# Tuning an antibody Fv against arsenate reductase

The starting design is an antibody Fv placed against helices and loops of arsenate reductase (glutaredoxin) from Bacteroidota.

Target: MIRVYHNPRCTKSREAVKYLEEKGVEAQVVEYMKEPLTPNELEVILDALDMEPMELIRTNEAIWKEEFKGKELDDDELILAMIEYPKLMQRPIVMNGDKAVVARPAEKSDEVL

Starting design: VH: QVQLQESGPGLVKPSETLSLTCTVSGFSVTTATIHWVRQAPGKGLEWLGVIYPNGVTNYNTPFTSRLTISVDTSKNQFSLKLSSVTAADTAVYYCARTPASPFEHWGQGTLVTVSS VL: EIVLTQSPDFQSVTPKEKVTITCRASQSVGRYLHWYQQKPDQSPKLLIKHASTLLSGIPSRFSGSGSGTDFTLTINSLEAEDAATYYCQQVYGSVWTFGQGTKLEIK

Predicted structure:
Amino acid sequence: MIRVYHNPRCTKSREAVKYLEEKGVEAQVVEYMKEPLTPNELEVILDALDMEPMELIRTNEAIWKEEFKGKELDDDELILAMIEYPKLMQRPIVMNGDKAVVARPAEKSDEVL
Amino acid sequence: QVQLQESGPGLVKPSETLSLTCTVSGFSVTTATIHWVRQAPGKGLEWLGVIYPNGVTNYNTPFTSRLTISVDTSKNQFSLKLSSVTAADTAVYYCARTPASPFEHWGQGTLVTVSS
Amino acid sequence: EIVLTQSPDFQSVTPKEKVTITCRASQSVGRYLHWYQQKPDQSPKLLIKHASTLLSGIPSRFSGSGSGTDFTLTINSLEAEDAATYYCQQVYGSVWTFGQGTKLEIK
Repeated sequence: MIRVYHNPRCTKSREAVKYLEEKGVEAQVVEYMKEPLTPNELEVILDALDMEPMELIRTNEAIWKEEFKGKELDDDELILAMIEYPKLMQRPIVMNGDKAVVARPAEKSDEVL
Repeated sequence: QVQLQESGPGLVKPSETLSLTCTVSGFSVTTATIHWVRQAPGKGLEWLGVIYPNGVTNYNTPFTSRLTISVDTSKNQFSLKLSSVTAADTAVYYCARTPASPFEHWGQGTLVTVSS
Repeated sequence: EIVLTQSPDFQSVTPKEKVTITCRASQSVGRYLHWYQQKPDQSPKLLIKHASTLLSGIPSRFSGSGSGTDFTLTINSLEAEDAATYYCQQVYGSVWTFGQGTKLEIK
């Protein structure tokens, strides 16, 4: 089952959902802004992406600069930060089993299809 | 300087709604995650729920039908409402803040007694 | 629900002794386990985050260890001021829970 971690207010995220629909790919859309991820779920996503937590953070966000910049945070703290402030997490994420990509552009989704 | 202060009526009658506020300062209300925790006299800590900066809430299972956590950004206040209270809801109620870490900042707590 | 069981519930201790408190989770919580100290009529105070990271300003006699299901809080040389109730907390699940607490008293 394909999952798309989706922010409907994000253009690239909407493009990824549309791209998969146009390819006839059945995907579960997860609106992580409305239903907070757990640490375990985010760890599974990071493993599938083959990314360290810091690599998934959008450091240009105001909340990063305001609350986190200049602090020494370990991986567990970075995971909790993305759960508490989901805007920090790069999106969209397209996940298929144990593989995932940040689908920017939407066509990167092909790597896990 | 991060500060949280709980306030409320102190005494609530059974079957009524317990209503508390958490007034905050020293951080941006629009970026804060606030949790509510209670402690019955002589008992342990019980997590009630959370409100995230985007307004999303999550409640501990026993409270999903009775608990409402909300925010009023214009007043720098968070609110807790617990409906249909009984004596079992007598406790000290705390609000606590976490920016990506455990509860480093707690209010002083406010005792609410549920009694006729 | 993830249940945290602390041991012991109560312990009377002599100053300078080493004290060990355990917290066992009903399922793995990774390292998402925190320790708090609470003195009478006070709010809980965070001591240790993520199983083993000591907060700034907390005396070095406190330490934490463990991962998964078994965690310990250690006070290497107990001080009289350490008489308090200690709680573990997991933040791994969608519902957060505390252990039932361990009360330490000074002999």

Numbering is sequential along each chain. Binder residues are marked HC (heavy chain) or LC (light chain); unmarked residues are the target's.

HC T33, HC Y52 and HC A100 gather around E84. LC Y32 and LC H50 rest against D76 and L80, while LC R31, LC K49 and HC R97 form salt bridges with D76, E77 and E67, respectively. All structures are modelled, and every effect on binding comes from a computed score rather than an experiment.

## LC K49H

Problem: LC K49, in the framework, pairs with E77. What happens if histidine replaces it?

Solution: Predicted affinity is about the same, so the starting design stays. Histidine hydrogen-bonds to E77, and LC R31 gains a salt bridge with D74, perhaps offsetting the one lost.

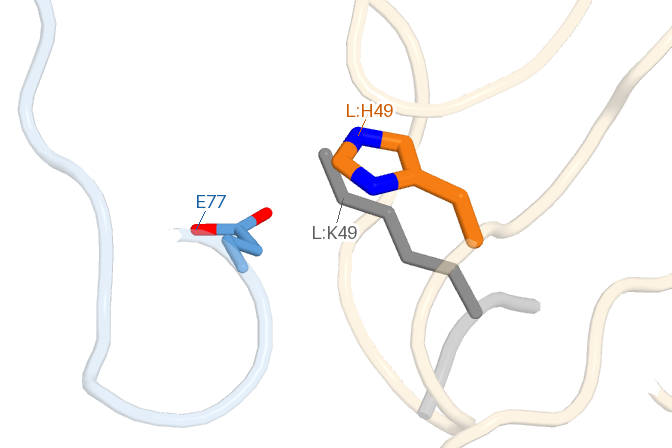
LC K49H beside E77, with the old side chain gray, the new one orange and target residues blue. These views use one predicted model apiece and draw its polar contacts as dashes; some don't hold up in repeat predictions, and the text doesn't count them.

## HC A100K + HC S101N + LC V91N

Problem: The backbone of HC A100 hydrogen-bonds to E84, HC S101 grazes E84, and LC V91 brushes P39 and L80. How do larger, polar replacements fare?

Solution: This mutant is predicted to bind more weakly and has no reliable pose. Crowding in the CDR3 loops is possible, but no single swap can be blamed.

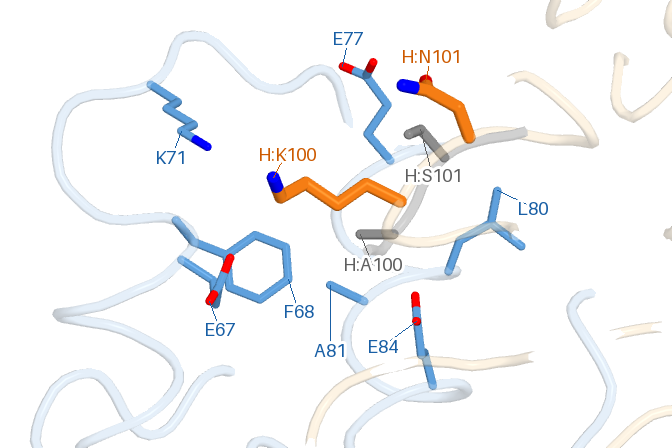
HC A100K + HC S101N near E67, F68, L80 and E84.

## HC T98R

Problem: HC T98, in CDR-H3, scarcely reaches E84 and Y85. What does arginine do here?

Solution: Predicted affinity decreases sharply, and the binder's placement becomes uncertain. Despite the nearby negative charge, there may be no room for arginine.

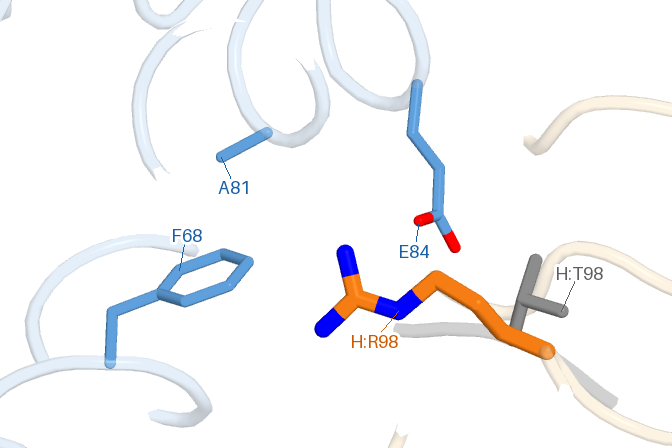
HC T98R laid onto the earlier pose, near F68, A81 and E84.

## HC T33Y + LC R31S + LC Y32K

Problem: HC T33 hydrogen-bonds to E84, LC R31 pairs with D76, and LC Y32 covers P39, E43, D76 and L80. What follows from changing all three?

Solution: The mutant is far inferior by the score, with no dependable pose. Added bulk beside E84, the missing arginine or the missing light-chain ring could each contribute.

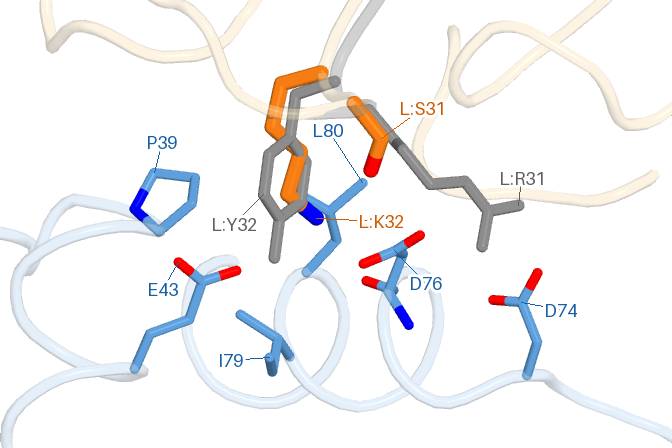
LC Y32K + LC R31S laid onto the earlier pose, near P39, E43, D76 and L80.

## HC T33Q

Problem: HC T33, in CDR-H1, both touches and hydrogen-bonds to E84. How does glutamine compare?

Solution: The swap is predicted to weaken binding, and no clear pose emerges. Glutamine can also donate hydrogen bonds, but may be too long for this spot.

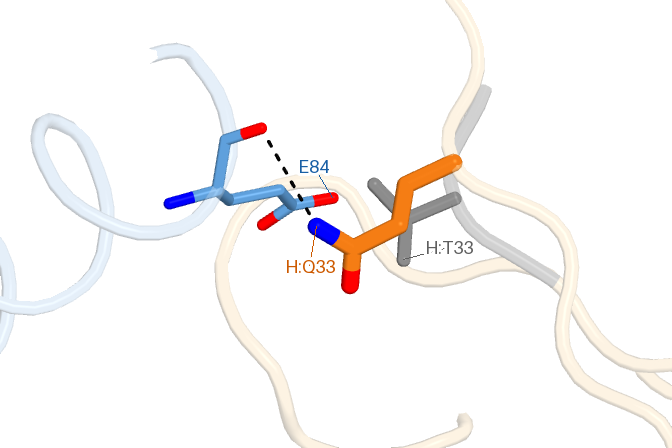
HC T33Q beside E84.

## HC T31V + HC T33R + HC Y52W

Problem: HC T31 contacts I63 and Y85, HC T33 bonds to E84, and HC Y52 lies against P36 and E84. How does this combination fare?

Solution: It is predicted to bind far more weakly, and its contacts cannot be trusted. Enlarging HC T33 is again a suspect, though the other swaps may matter too.

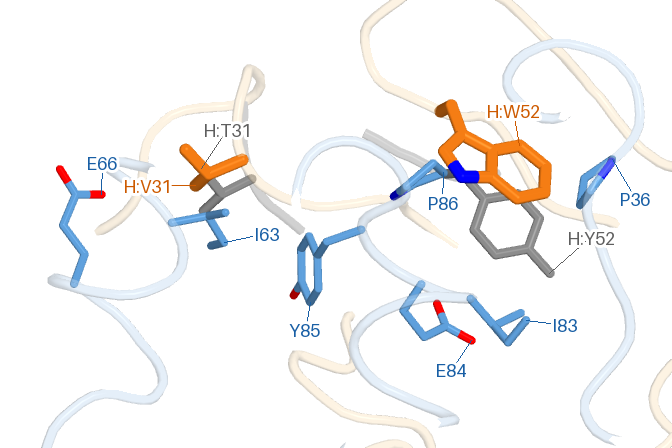
HC Y52W + HC T31V near P36, I63, E84 and Y85.

## HC A100R

Problem: HC A100 meets E84 through its backbone. What if its methyl group gives way to a long, positive side chain?

Solution: Predicted affinity decreases, and the pose is unresolved. Size may count for more here than complementary charge.

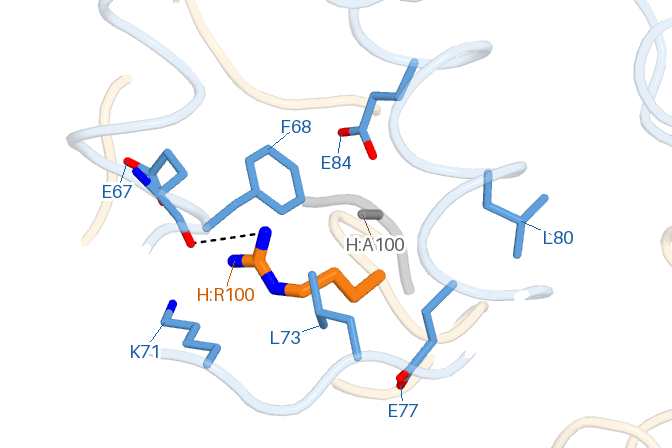
HC A100R among E67, F68, E77, L80 and E84.

## HC P99L

Problem: HC P99, in CDR-H3, only skims F68, E84 and Y85. What does leucine change?

Solution: This mutant is predicted to bind far more tightly and becomes the best design so far. Leucine settles against E67, F68 and Y85, while HC T98 gains a hydrogen bond to E84. Better hydrophobic contact and release from proline's backbone constraint may both help.

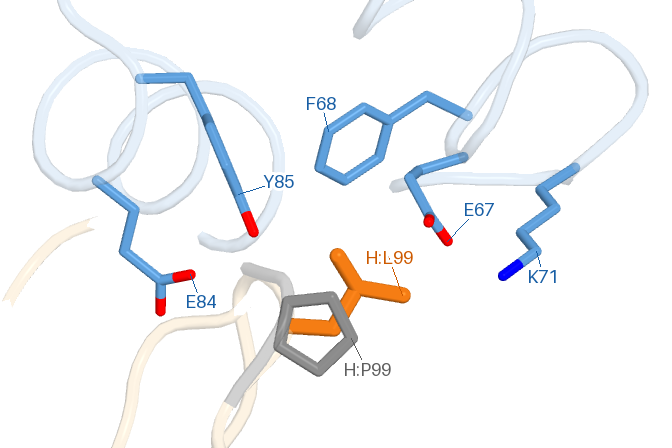
HC P99L near E67, F68, E84 and Y85.

## HC A100S

Problem: HC A100 now nestles against F68, L80 and A81, keeping its backbone bond to E84. What does adding a hydroxyl do?

Solution: The mutant is inferior by the score. Serine keeps the backbone bond but loses contact with L80, and HC T33 loses its hydrogen bond to E84. The hydroxyl may sit awkwardly in this largely nonpolar niche, given the loop's present shape.

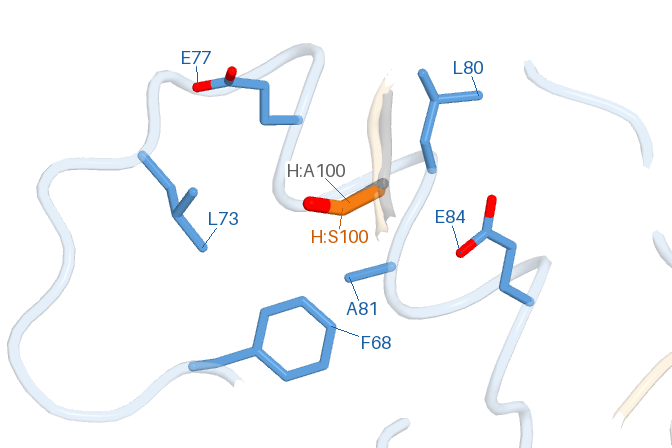
HC A100S near F68, L80, A81 and E84.

## HC T98G + HC A100S + LC Y92Q

Problem: HC T98 hydrogen-bonds to E84, HC A100 occupies the niche by F68, and LC Y92 touches P39 and bonds to N40. What do these swaps do together?

Solution: Predicted affinity increases, and all three are carried forward. HC S100 retains alanine's contacts and adds a hydrogen bond to E84, which HC G98 hardly touches. LC Q92 bonds to the backbone of N40. HC L99 shifts from E67, F68 and Y85 to L80 and E84, and HC P53 also meets E84. Glycine may let the loop accommodate serine, but this mutant cannot apportion credit.

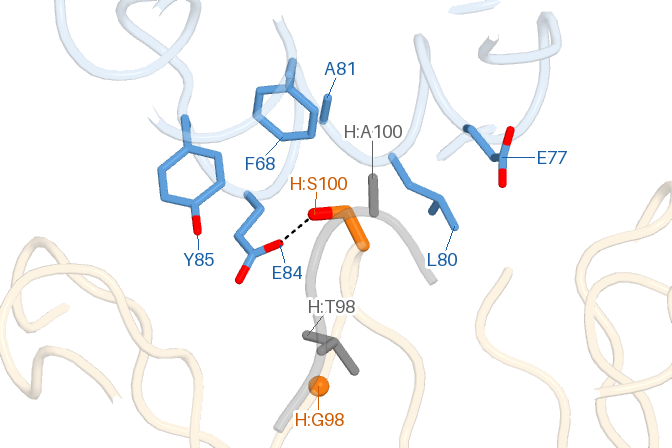
HC A100S + HC T98G near F68, L80, A81 and E84.

## LC K49Y

Problem: LC K49 still forms its salt bridge with E77. How does an uncharged aromatic ring compare?

Solution: The swap is predicted to strengthen binding and joins the best design so far. Tyrosine makes only glancing contact with E77, so the contacts do not explain the gain.

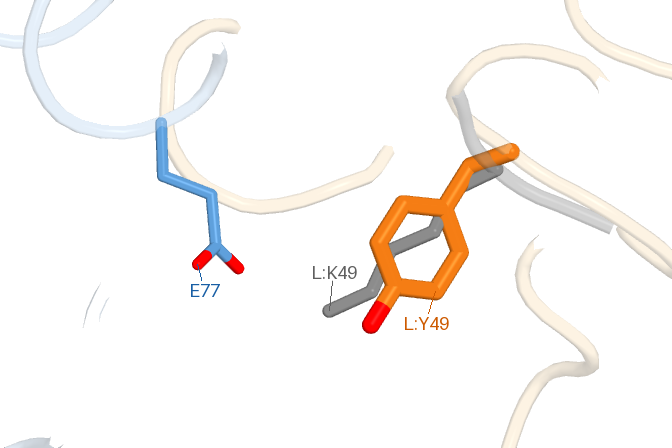
LC K49Y beside E77.

## HC Y52L

Problem: HC Y52, in CDR-H2, leans on P36. What happens with leucine?

Solution: The two designs are comparable by the score, so tyrosine stays. Leucine still covers P36, suggesting that the ring is dispensable, although packing is lost between HC T33 and E84 and between HC L99 and L80.

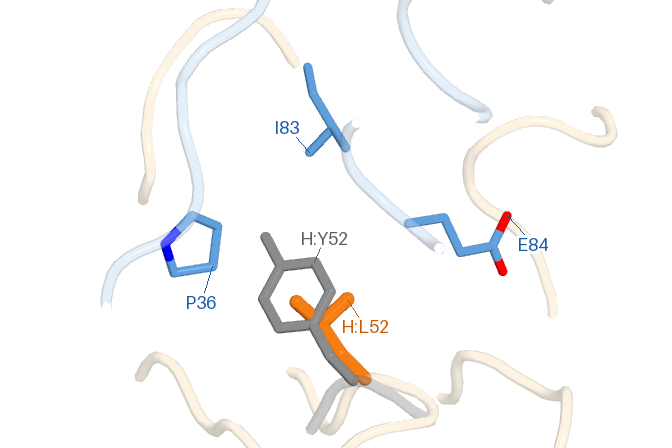
HC Y52L near P36, I83 and E84.

## HC T33A + HC Y52R + LC Y32F

Problem: HC T33 hydrogen-bonds to E84, HC Y52 touches P36, and LC Y32 hydrogen-bonds to E43 and D76. What is the net effect of replacing them?

Solution: Predicted affinity holds roughly steady, and the swaps are not kept. HC R52 forms a salt bridge with E84 and bonds to the backbones of I83 and E84. HC A33 meets Y85, and HC H35 bonds to E84. LC F32 lies against P39, D76 and I79 without tyrosine's hydrogen bonds. Gains and losses appear to cancel.

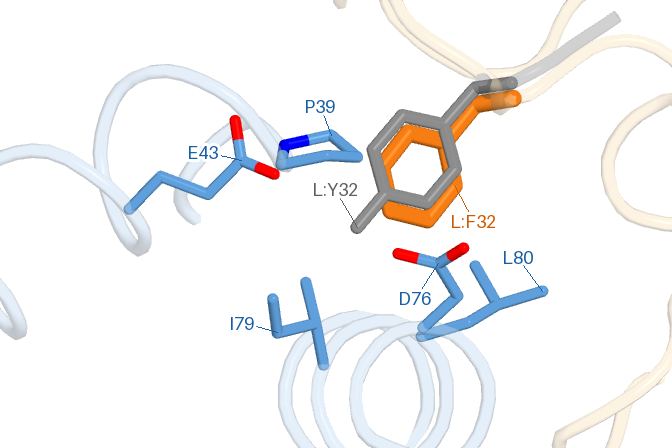
LC Y32F near P39, E43, D76, I79 and L80.

## HC V56Q + HC S100Q + LC R31T

Problem: HC V56 touches K34 and P36, HC S100 holds E84 from its niche, and LC R31 pairs with D76. How does this mutant compare?

Solution: It is far inferior by the score. HC Q56 trades P36 for a bond to the backbone of K34, LC T31 only hydrogen-bonds to D76, and HC Q100 merely brushes L80 and E84. Leaving the niche is a plausible cause, though not an isolated one.

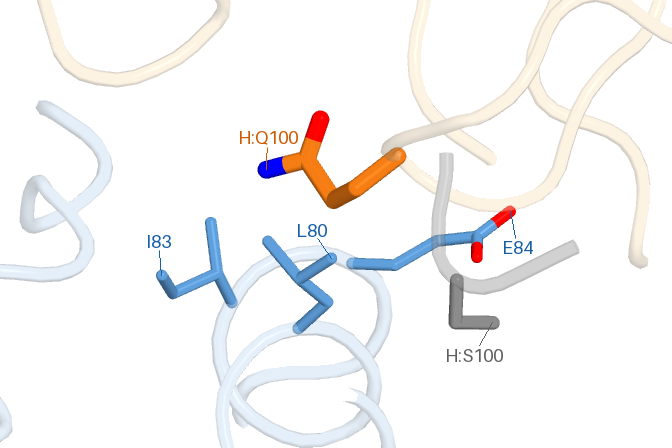
HC S100Q near L80, I83 and E84, with the old binder laid onto the new pose.

## LC Q92Y

Problem: LC Q92, in CDR-L3, rests on P39 and N40 and bonds to the latter's backbone. What if tyrosine returns?

Solution: The reversal is predicted to weaken binding, so glutamine stays. Tyrosine touches both residues and hydrogen-bonds to N40, but no longer to its backbone, which may be the firmer anchor.

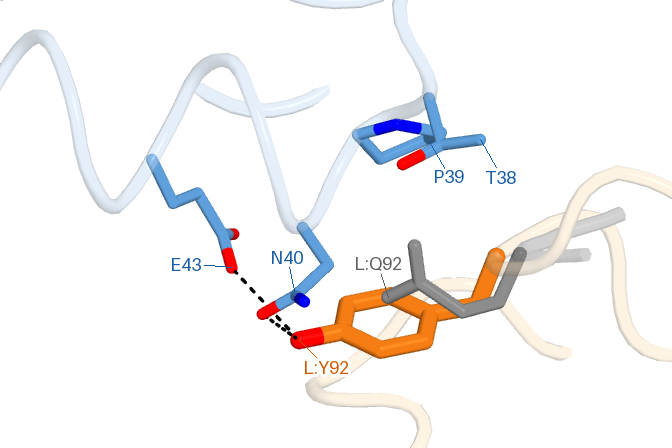
LC Q92Y near T38, P39, N40 and E43.

## HC S100K

Problem: HC S100 fits against F68, L80 and A81 while bonding to E84. What does lysine do there?

Solution: Predicted affinity decreases steeply, and no trustworthy pose remains. Lysine probably overfills a space that suits alanine or serine.

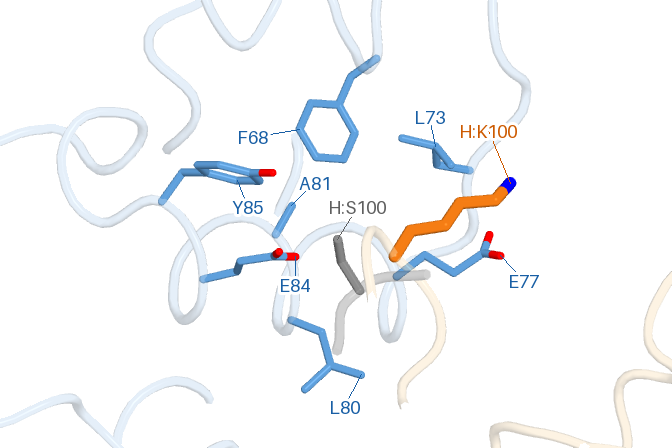
HC S100K near F68, L80, A81 and E84.

## HC T31S

Problem: HC T31, in CDR-H1, touches I63 and makes a backbone hydrogen bond with Y85. Does its methyl group matter?

Solution: Predicted binding is essentially unchanged, and threonine stays. Serine keeps the backbone bond but loses the I63 contact, which therefore seems to contribute little.

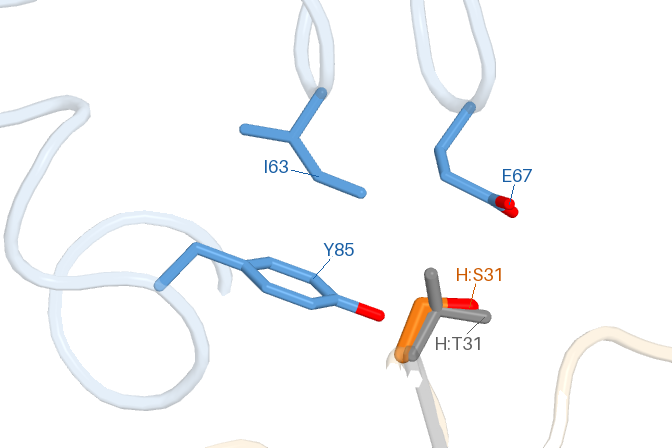
HC T31S near I63, E67 and Y85.

## HC T31W + HC Y52T + HC L99E

Problem: HC T31 contacts I63 and Y85, HC Y52 covers P36, and HC L99 lies against L80 and E84. What results from these swaps?

Solution: The mutant is predicted to bind much more weakly. HC W31 adds contacts with A62, E66 and E67, but HC T52 loses P36, and HC E99 sits near the similarly charged E67. Hydrogen bonds from HC N54 to M33 and HC S100 to E84 are also lost. Repulsion and lost contacts probably outweigh the additions.

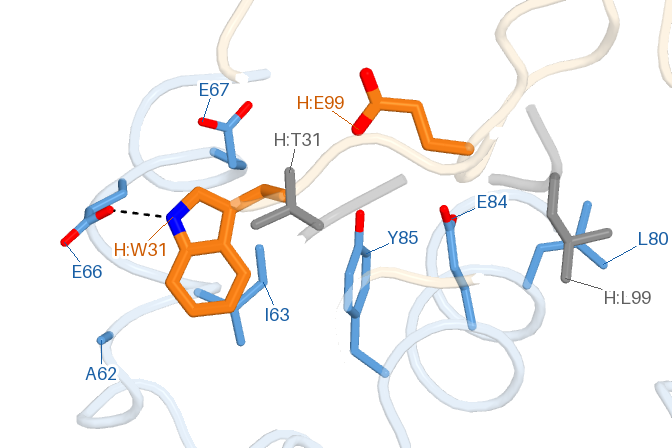
HC T31W + HC L99E near I63, E66, E67, L80 and E84.

## The final design

The overall best carries HC T98G + HC P99L + HC A100S + LC K49Y + LC Y92Q. It is predicted to bind far more tightly than the start, with a confidently modelled interface.

Final design: VH: QVQLQESGPGLVKPSETLSLTCTVSGFSVTTATIHWVRQAPGKGLEWLGVIYPNGVTNYNTPFTSRLTISVDTSKNQFSLKLSSVTAADTAVYYCARGLSSPFEHWGQGTLVTVSS VL: EIVLTQSPDFQSVTPKEKVTITCRASQSVGRYLHWYQQKPDQSPKLLIYHASTLLSGIPSRFSGSGSGTDFTLTINSLEAEDAATYYCQQVQGSVWTFGQGTKLEIK

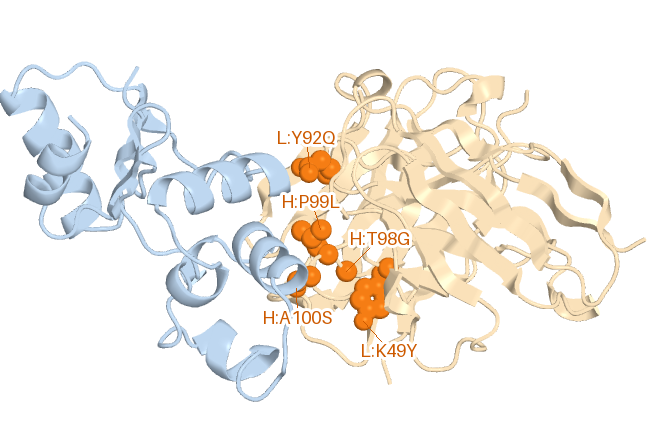
The whole final complex, with the target pale blue, the binder pale orange and changed side chains as orange spheres.

## What this target wants

The predictions favor a close fit around E84 and the nonpolar patch of F68, L80 and A81. That means hydrophobic leucine at HC 99, a short residue at HC 33 and a small one at HC 100. Serine is favored there only in combination, having been kept alongside HC G98 and LC Q92.

On the light chain, they favor glutamine at LC 92, reaching the backbone of N40, and tyrosine at LC 49, for unclear reasons. LC R31, LC Y32 and LC H50 cover the area around D76, though none is tested alone. HC 31 tolerates serine, and HC 52 tolerates leucine.

The predictions argue against long side chains at HC 33, HC 98 and HC 100, and probably against negative charge at HC 99. Although this surface is acidic, adding lysine or arginine where space seems tight lowers predicted affinity.